Researcher: The target is the exodeoxyribonuclease 7 small subunit from the Terrabacteria group: MEEKKTFEHALEELEKIVKELESGSLSLEDSVKKYHKGTELAAFCSKELKRAEDVVVKLMNQNTLTDFNVVDEE

The starting design is an 84-residue minibinder: SEKKSEKKIRRYIKIILIVVIRLKLAYLAIVFGGNKAVEKALEEMLEELEELKEETDDDDDDEIIEEIKRIKERVEELLRKVRS

Computed backbone of the complex, before any changes:
């Protein structure tokens, strides 16, 4: 069962990966692996933020029930 | 309260963009040093950082602005190395 904590943990892990790459201490092979992991984490974080942004925008644009069905079933 | 939540989401969006730029920069420095493709990617990163800075100036978020400036310096430094 996943919670909001998953986004923050993914961002934290992404930042750790970025710092490892920035240090310049990784081998080429390890750098490629860390980069791919980083891109996966970044995509996850971006997707979660996009969903949250869409919800906030809809709440700002109206105060009715019209956007209630936006959640995942579509 | 809604405005506070919206600001937090917008701030995280900027943080993710910054972290992605840092990820790309560090990777390019390791695997493609001295390559013309790397030079073009670095130039594109400078454009992205400038756009992000302009968006952030509207929010008056000094922490993000300072981080953008630090990253720009790193990009420019690597760009000089790639071009030399």
């Amino acid at each position: 069962m996943e919670e909001k904590k998953t986004f923050e943990h993914a961002l934290e892990e992404l930042e750790k990966i970025v710092k490892e790459l920035e240090s310049g201490s990784l081998s080429l092979e390890d750098s490629v692996k860390k980069y791919h992991k980083g891109t996966e984490l970044a995509a996850f974080c971006s997707k979660e933020l996009k969903r949250a942004e869409d919800v906030v925008v809809k709440l700002m644009n109206q105060n009715t029930l019209t956007d209630f069905n936006v959640v995942d079933e579509e | 309260s809604e405005k506070k939540s919206e600001k937090k989401i917008r701030r995280y969006i900027k943080i993710i963009l910054i972290v992605v730029i840092r990820l790309k920069l560090a990777y390019l420095a390791i695997v493609f040093g001295g390559n013309k493709a790397v030079e073009k990617a670095l130039e594109e990163m400078l454009e992205e950082l400038e756009e992000l800075k302009e968006e952030t100036d509207d929010d008056d978020d000094d922490e993000i602005i300072e981080e953008i400036k630090r990253i720009k310096e790193r990009v420019e430094e690597l760009l000089r190395k790639v071009r030399s």

How does it sit?

Modeller: Its first helix lies along the target's helices, from binder Glu6 against target Val56 and Met60 to binder Ile30 against target Leu21 and Ser31. Contacts are mostly hydrophobic, though binder Arg22 and third-helix Arg74 form salt bridges with target Glu22. All structures and outcomes here are computed predictions, not measurements.

Researcher: Suppose I claim Tyr27Phe improves on this design. Do you agree?

Modeller: No, it is predicted to be about equal. Either ring rests against target Val32 and Tyr35, so the hydroxyl seems dispensable. The starting design remains the current lead.

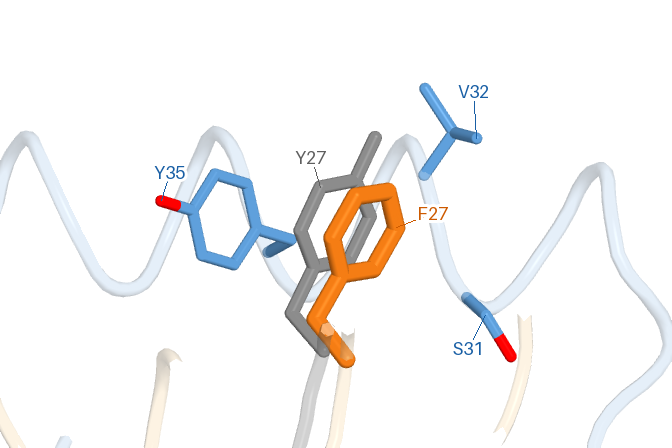
Tyr27Phe near target Val32 and Tyr35, with the old side chain gray, the new one orange and target residues blue. Here and below, any dashes link polar atoms that lie close in one sampled model; some don't hold up in repeat predictions, and the text doesn't count them.

Researcher: Would Glu2Phe with Ser5Lys make binding worse or better?

Modeller: Better, the prediction says. Neither original residue has a steady contact. Phe2 now lies against target Leu59 and Met60, while Lys5 grazes Val56. Covering that hydrophobic patch plausibly helps, though the substitutions' effects aren't separated. This mutant becomes the current lead.

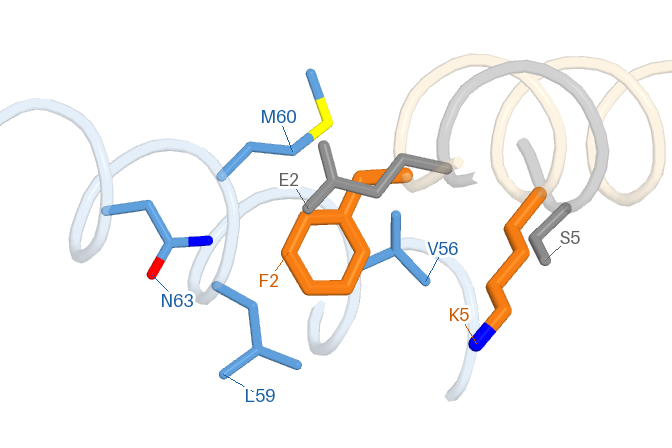
Glu2Phe and Ser5Lys near target Val56, Leu59 and Met60.

Researcher: If the binder carried Ile13Val and Leu23Phe, would binding strengthen?

Modeller: No, it is predicted to weaken greatly. In the current lead, Ile13 touches target Leu49, and Leu23 nestles among target Val18, Tyr35, Gly38 and Thr39. The mutant has no reliable placement, so crowding by the ring is only a guess.

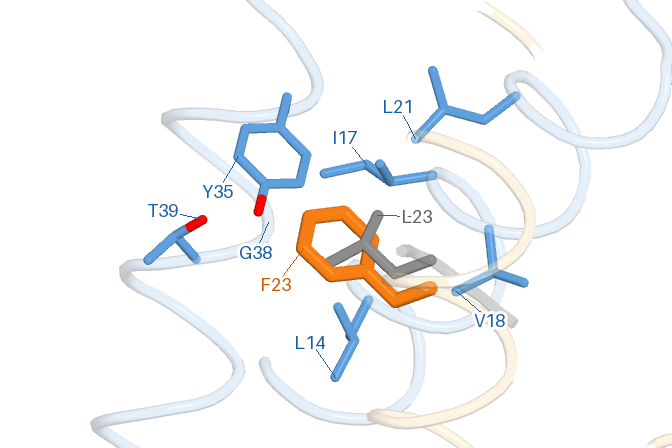
Leu23Phe near target Val18, Tyr35, Gly38 and Thr39.

Researcher: Is Arg10Pro with Leu23Trp an improvement?

Modeller: No, a large predicted step backward, again with an uncertain binding position. Arg10 only brushes target Glu53, but proline there could disrupt the binder's helix, and tryptophan may overfill Leu23's niche. Either could be responsible.

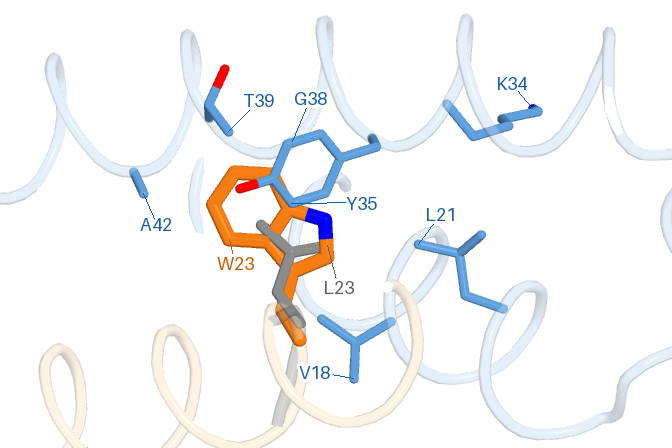
Leu23Trp, laid onto the earlier design's pose, near target Val18, Tyr35 and Thr39.

Researcher: How do Lys5Tyr and Ile13Val alter recognition?

Modeller: Predicted recognition is essentially unchanged, so the current lead stays. Tyr5 meets target Val56 more fully than lysine, and Val13 keeps the contact with target Leu49. Valine looks tolerable here, which casts suspicion on Leu23Phe in the earlier pair.

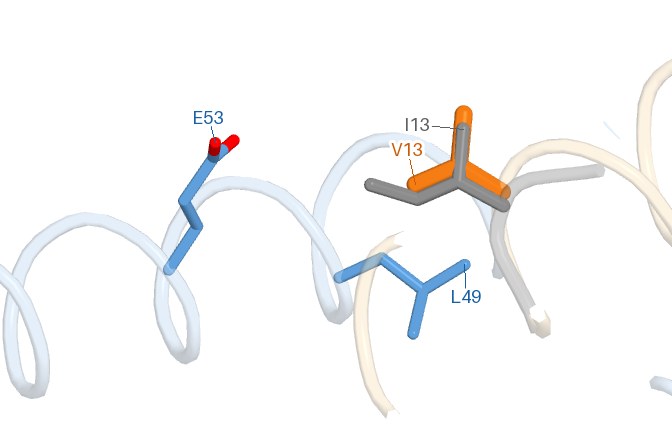
Ile13Val near target Leu49 and Glu53.

Researcher: Say I claim Tyr12Glu with Ile13Val beats the current lead.

Modeller: I disagree; it is predicted to bind worse. Both positions still touch target Leu49, and binder Glu6 is no longer close to the like-charged target Glu53. Since Val13 seems tolerated, the likelier cost is swapping an aromatic ring for a charge beside a hydrophobic surface.

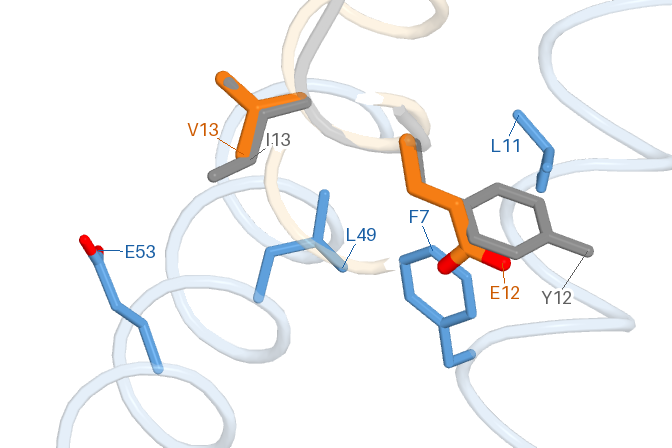
Tyr12Glu and Ile13Val near target Phe7, Leu11 and Leu49.

Researcher: Would Glu6Met with Val20Thr hurt or help?

Modeller: They are predicted to help. Glu6 sits near target Glu53, acid against acid, whereas Met6 lies across target Glu53, Val56, Val57 and Met60. Position 20 only skims target Ala42 either way. Trading repulsion for packing is a plausible explanation, though unproven, and both substitutions enter the current lead.

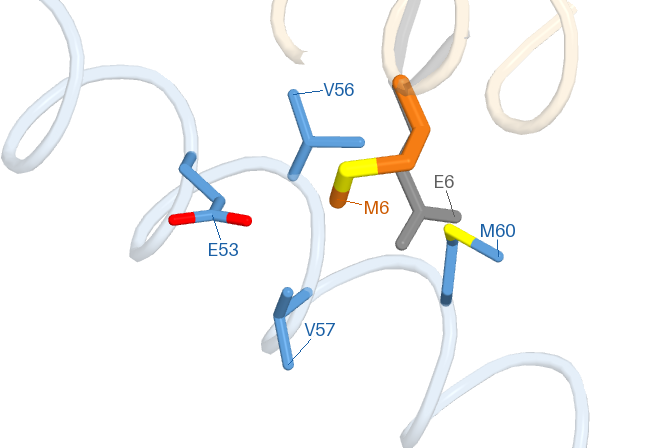
Glu6Met near target Glu53, Val56, Val57 and Met60.

Researcher: With Leu23Val and Tyr27Met, would binding get stronger?

Modeller: No, it is expected to weaken sharply. Val23 keeps target Val18 and Tyr35 and gains Leu21, but loses Gly38 and Thr39. Met27 retains target Val32 and Tyr35 and adds Ser31. The new contacts may not compensate for a shorter side chain at 23 and a missing ring at 27.

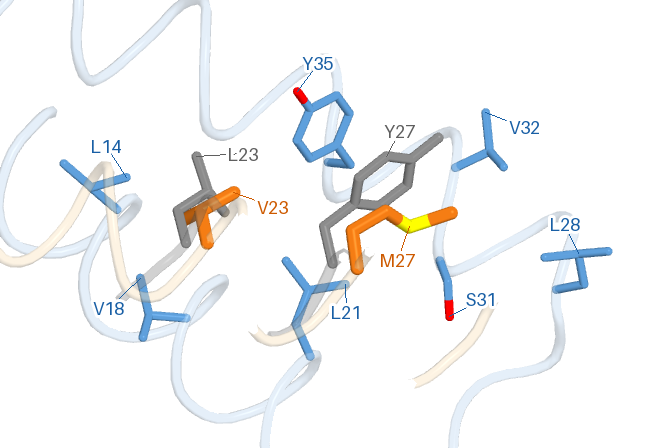
Leu23Val and Tyr27Met near target Val18, Leu21, Val32 and Tyr35.

Researcher: Does Phe2Ala with Leu23Val improve on the current lead?

Modeller: No, it is a predicted step backward. Ala2 loses target Leu59 and hardly reaches Val56 and Met60, while Val23 again misses target Gly38 and Thr39. Binder Ile16 picks up target Ala42, but both shortened side chains probably leave surface uncovered.

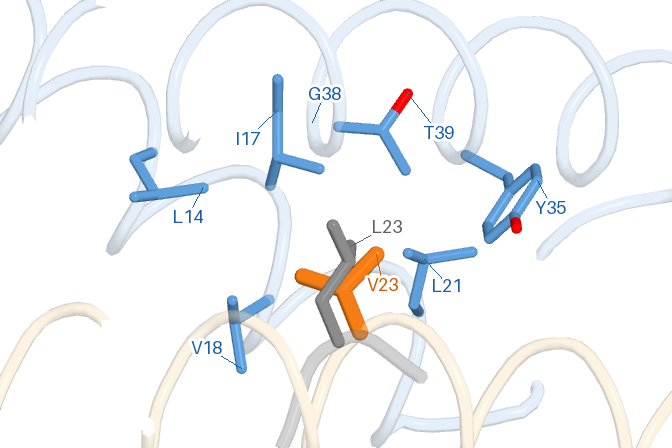
Leu23Val near target Val18, Tyr35, Gly38 and Thr39.

Researcher: What do Val19Lys and Ala26Asn do to recognition?

Modeller: Predicted recognition worsens. Lys19 keeps valine's contact with target Leu14, adds Leu11 and forms a salt bridge with Glu15. Asn26 touches target Leu21 and Glu22 as alanine does, while binder Met6 loses target Val57. Placing polar groups against leucines may cost more than the bridge returns.

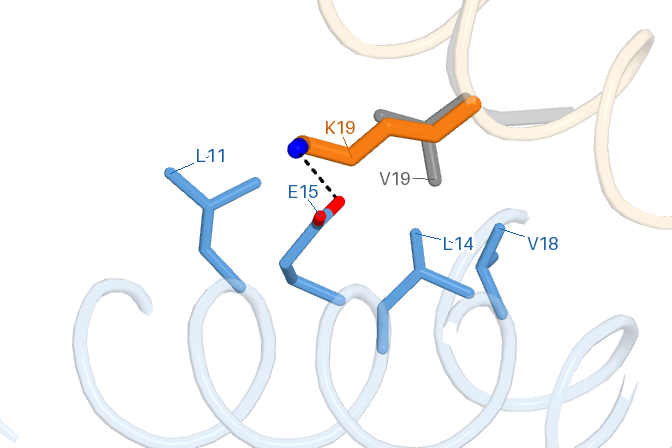
Val19Lys near target Leu11, Leu14 and Glu15.

Researcher: My next claim is that Tyr12Phe with Arg22Glu binds better. Agreed?

Modeller: No, it is predicted to bind far worse. Position 12 keeps target Leu49 and trades Leu11 for Phe7, and binder Met6 loses target Val57. The binder's new Glu22 still touches target Val18, but faces the target's own Glu22, turning a salt bridge into repulsion. That reversal is the likelier culprit.

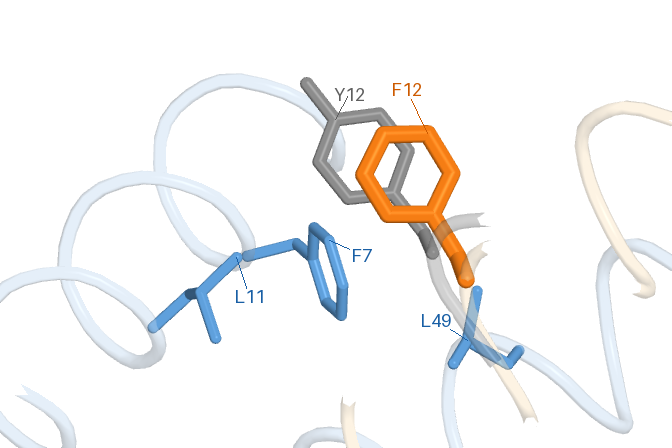
Tyr12Phe near target Phe7, Leu11 and Leu49.

Researcher: Would Lys24Tyr with Val31Pro be worse or better?

Modeller: Much worse, by prediction. Tyr24 rests on target Tyr35, which lysine only grazes, while Pro31 loses valine's faint contact with target Leu28. Those contacts hardly explain the drop. Proline, which cannot donate a backbone hydrogen bond, may distort the helix.

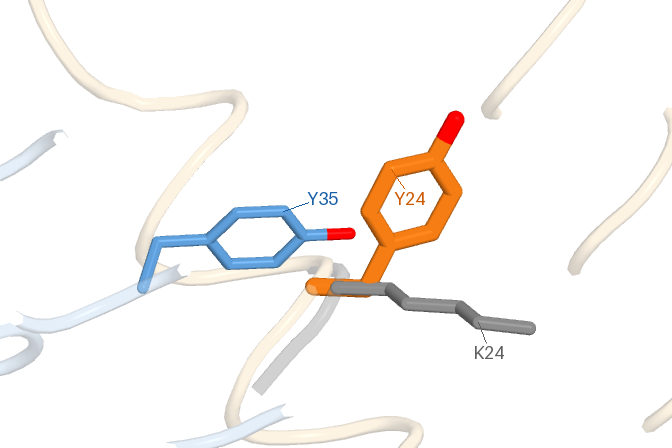
Lys24Tyr near target Tyr35.

Researcher: If the binder carried Lys3Glu, would it bind more strongly?

Modeller: No, predicted binding stays about the same. Lys3 only brushes target Met60 and Glu3 has no steady contact, so the position seems peripheral. Binder Met6 loses target Val57 here too, suggesting that contact matters little. The current lead keeps Lys3.

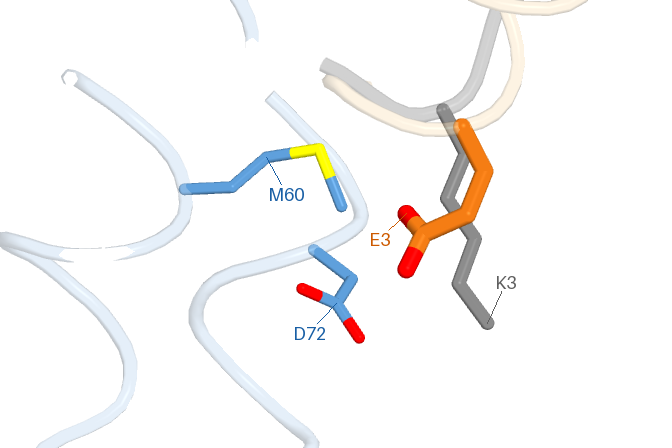
Lys3Glu near target Met60 and Asp72.

Researcher: Is Ile30Met an improvement?

Modeller: No, it is a predicted setback. Ile30 sits against target Leu21 and Ser31, while Met30 loses Leu21 and only skims Leu26 and Ser31. Binder Lys8 also comes near the like-charged target Lys4. Branched isoleucine apparently fits this spot better than flexible methionine.

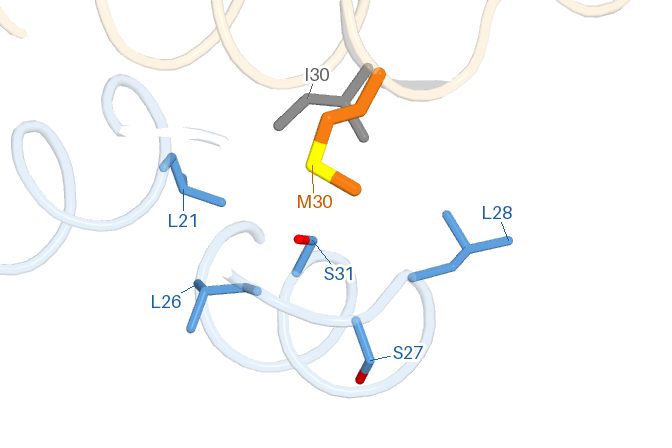
Ile30Met near target Leu21, Leu26 and Ser31.

Researcher: How do Phe2Ala and Leu23Phe change recognition?

Modeller: It worsens greatly in the prediction. Ala2 again gives up most of the ring's packing on target Leu59 and Met60, while Phe23 touches the same target residues as leucine. Phe2Ala with Leu23Val suffers less on the same background, so phenylalanine seems the poorer fit at 23, perhaps through its bulk.

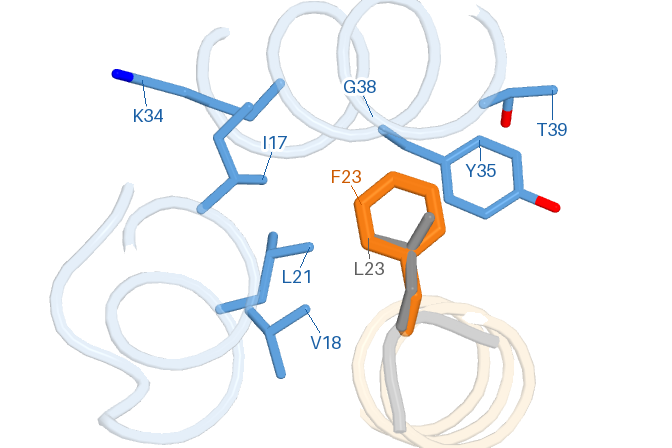
Leu23Phe near target Val18, Tyr35, Gly38 and Thr39.

Researcher: Suppose I claim Ile13Asn binds better than the current lead.

Modeller: I agree, it is predicted to bind better. Asn13 touches target Leu49 just as isoleucine does, and binder Lys5 settles more fully onto target Val56. The contacts don't clearly explain the gain, but this position evidently needn't be hydrophobic. This mutant becomes the current lead.

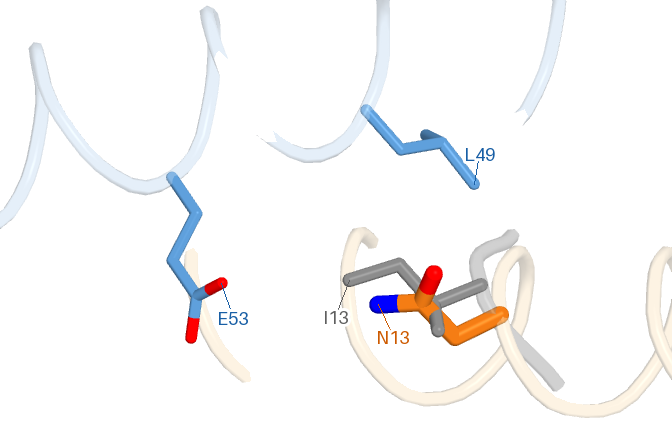
Ile13Asn near target Leu49 and Glu53.

Researcher: Would Ile16Val with Ile30Val hurt or help?

Modeller: They are predicted to hurt badly. Val16 still touches target Cys45, but Val30 hardly reaches target Leu21 and Ser31, although binder Val19 gains target Glu15. Each substitution removes a carbon, probably loosening the fit, and their shares can't be separated.

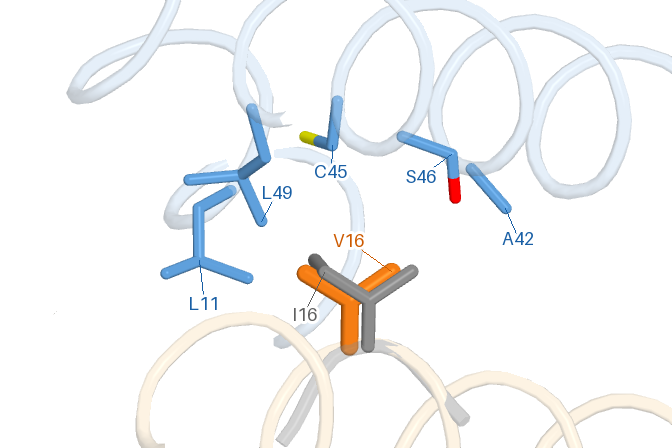
Ile16Val near target Ala42, Cys45 and Leu49.

Researcher: Which design is best overall?

Modeller: The one carrying Glu2Phe, Ser5Lys, Glu6Met, Ile13Asn and Val20Thr. It is predicted to bind far better than the start, with a confidently modelled interface: SFKKKMKKIRRYNKIILIVTIRLKLAYLAIVFGGNKAVEKALEEMLEELEELKEETDDDDDDEIIEEIKRIKERVEELLRKVRS

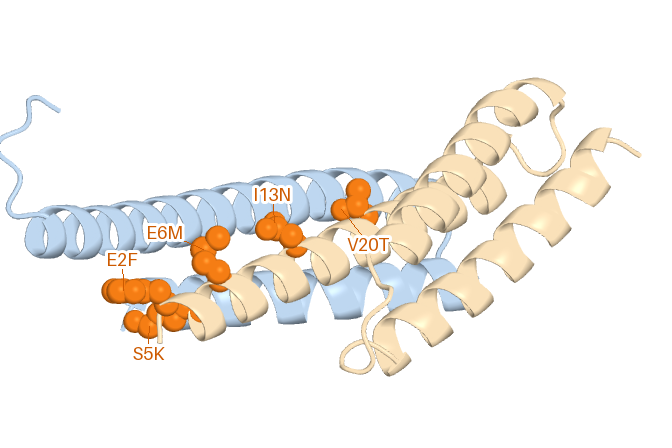
The final complex, with the target pale blue, the binder pale orange and side chains that differ from the start as orange spheres.

Researcher: So what does this target want from a binder?

Modeller: The predictions favor a long helix with closely fitted hydrophobic side chains. At one end, binder Phe2 and Met6 cover the target's patch around Val56 and Met60. Further along, they favor a ring at binder position 12 beside target Leu49, with Ile9, Ile16 and Val19 continuing the stripe, and asparagine at 13. Toward the other end, they favor leucine at 23 against target Val18 and Tyr35, small Ala26, tyrosine or phenylalanine at 27, and isoleucine at 30 against target Leu21. Binder Arg22 and Arg74 supply positive charge for target Glu22.

Although much of the evidence comes from paired substitutions, the predictions argue against acids at binder positions 6, 12 and 22, prolines in the binding helix, larger or smaller residues at 23, and methionine or valine at 30.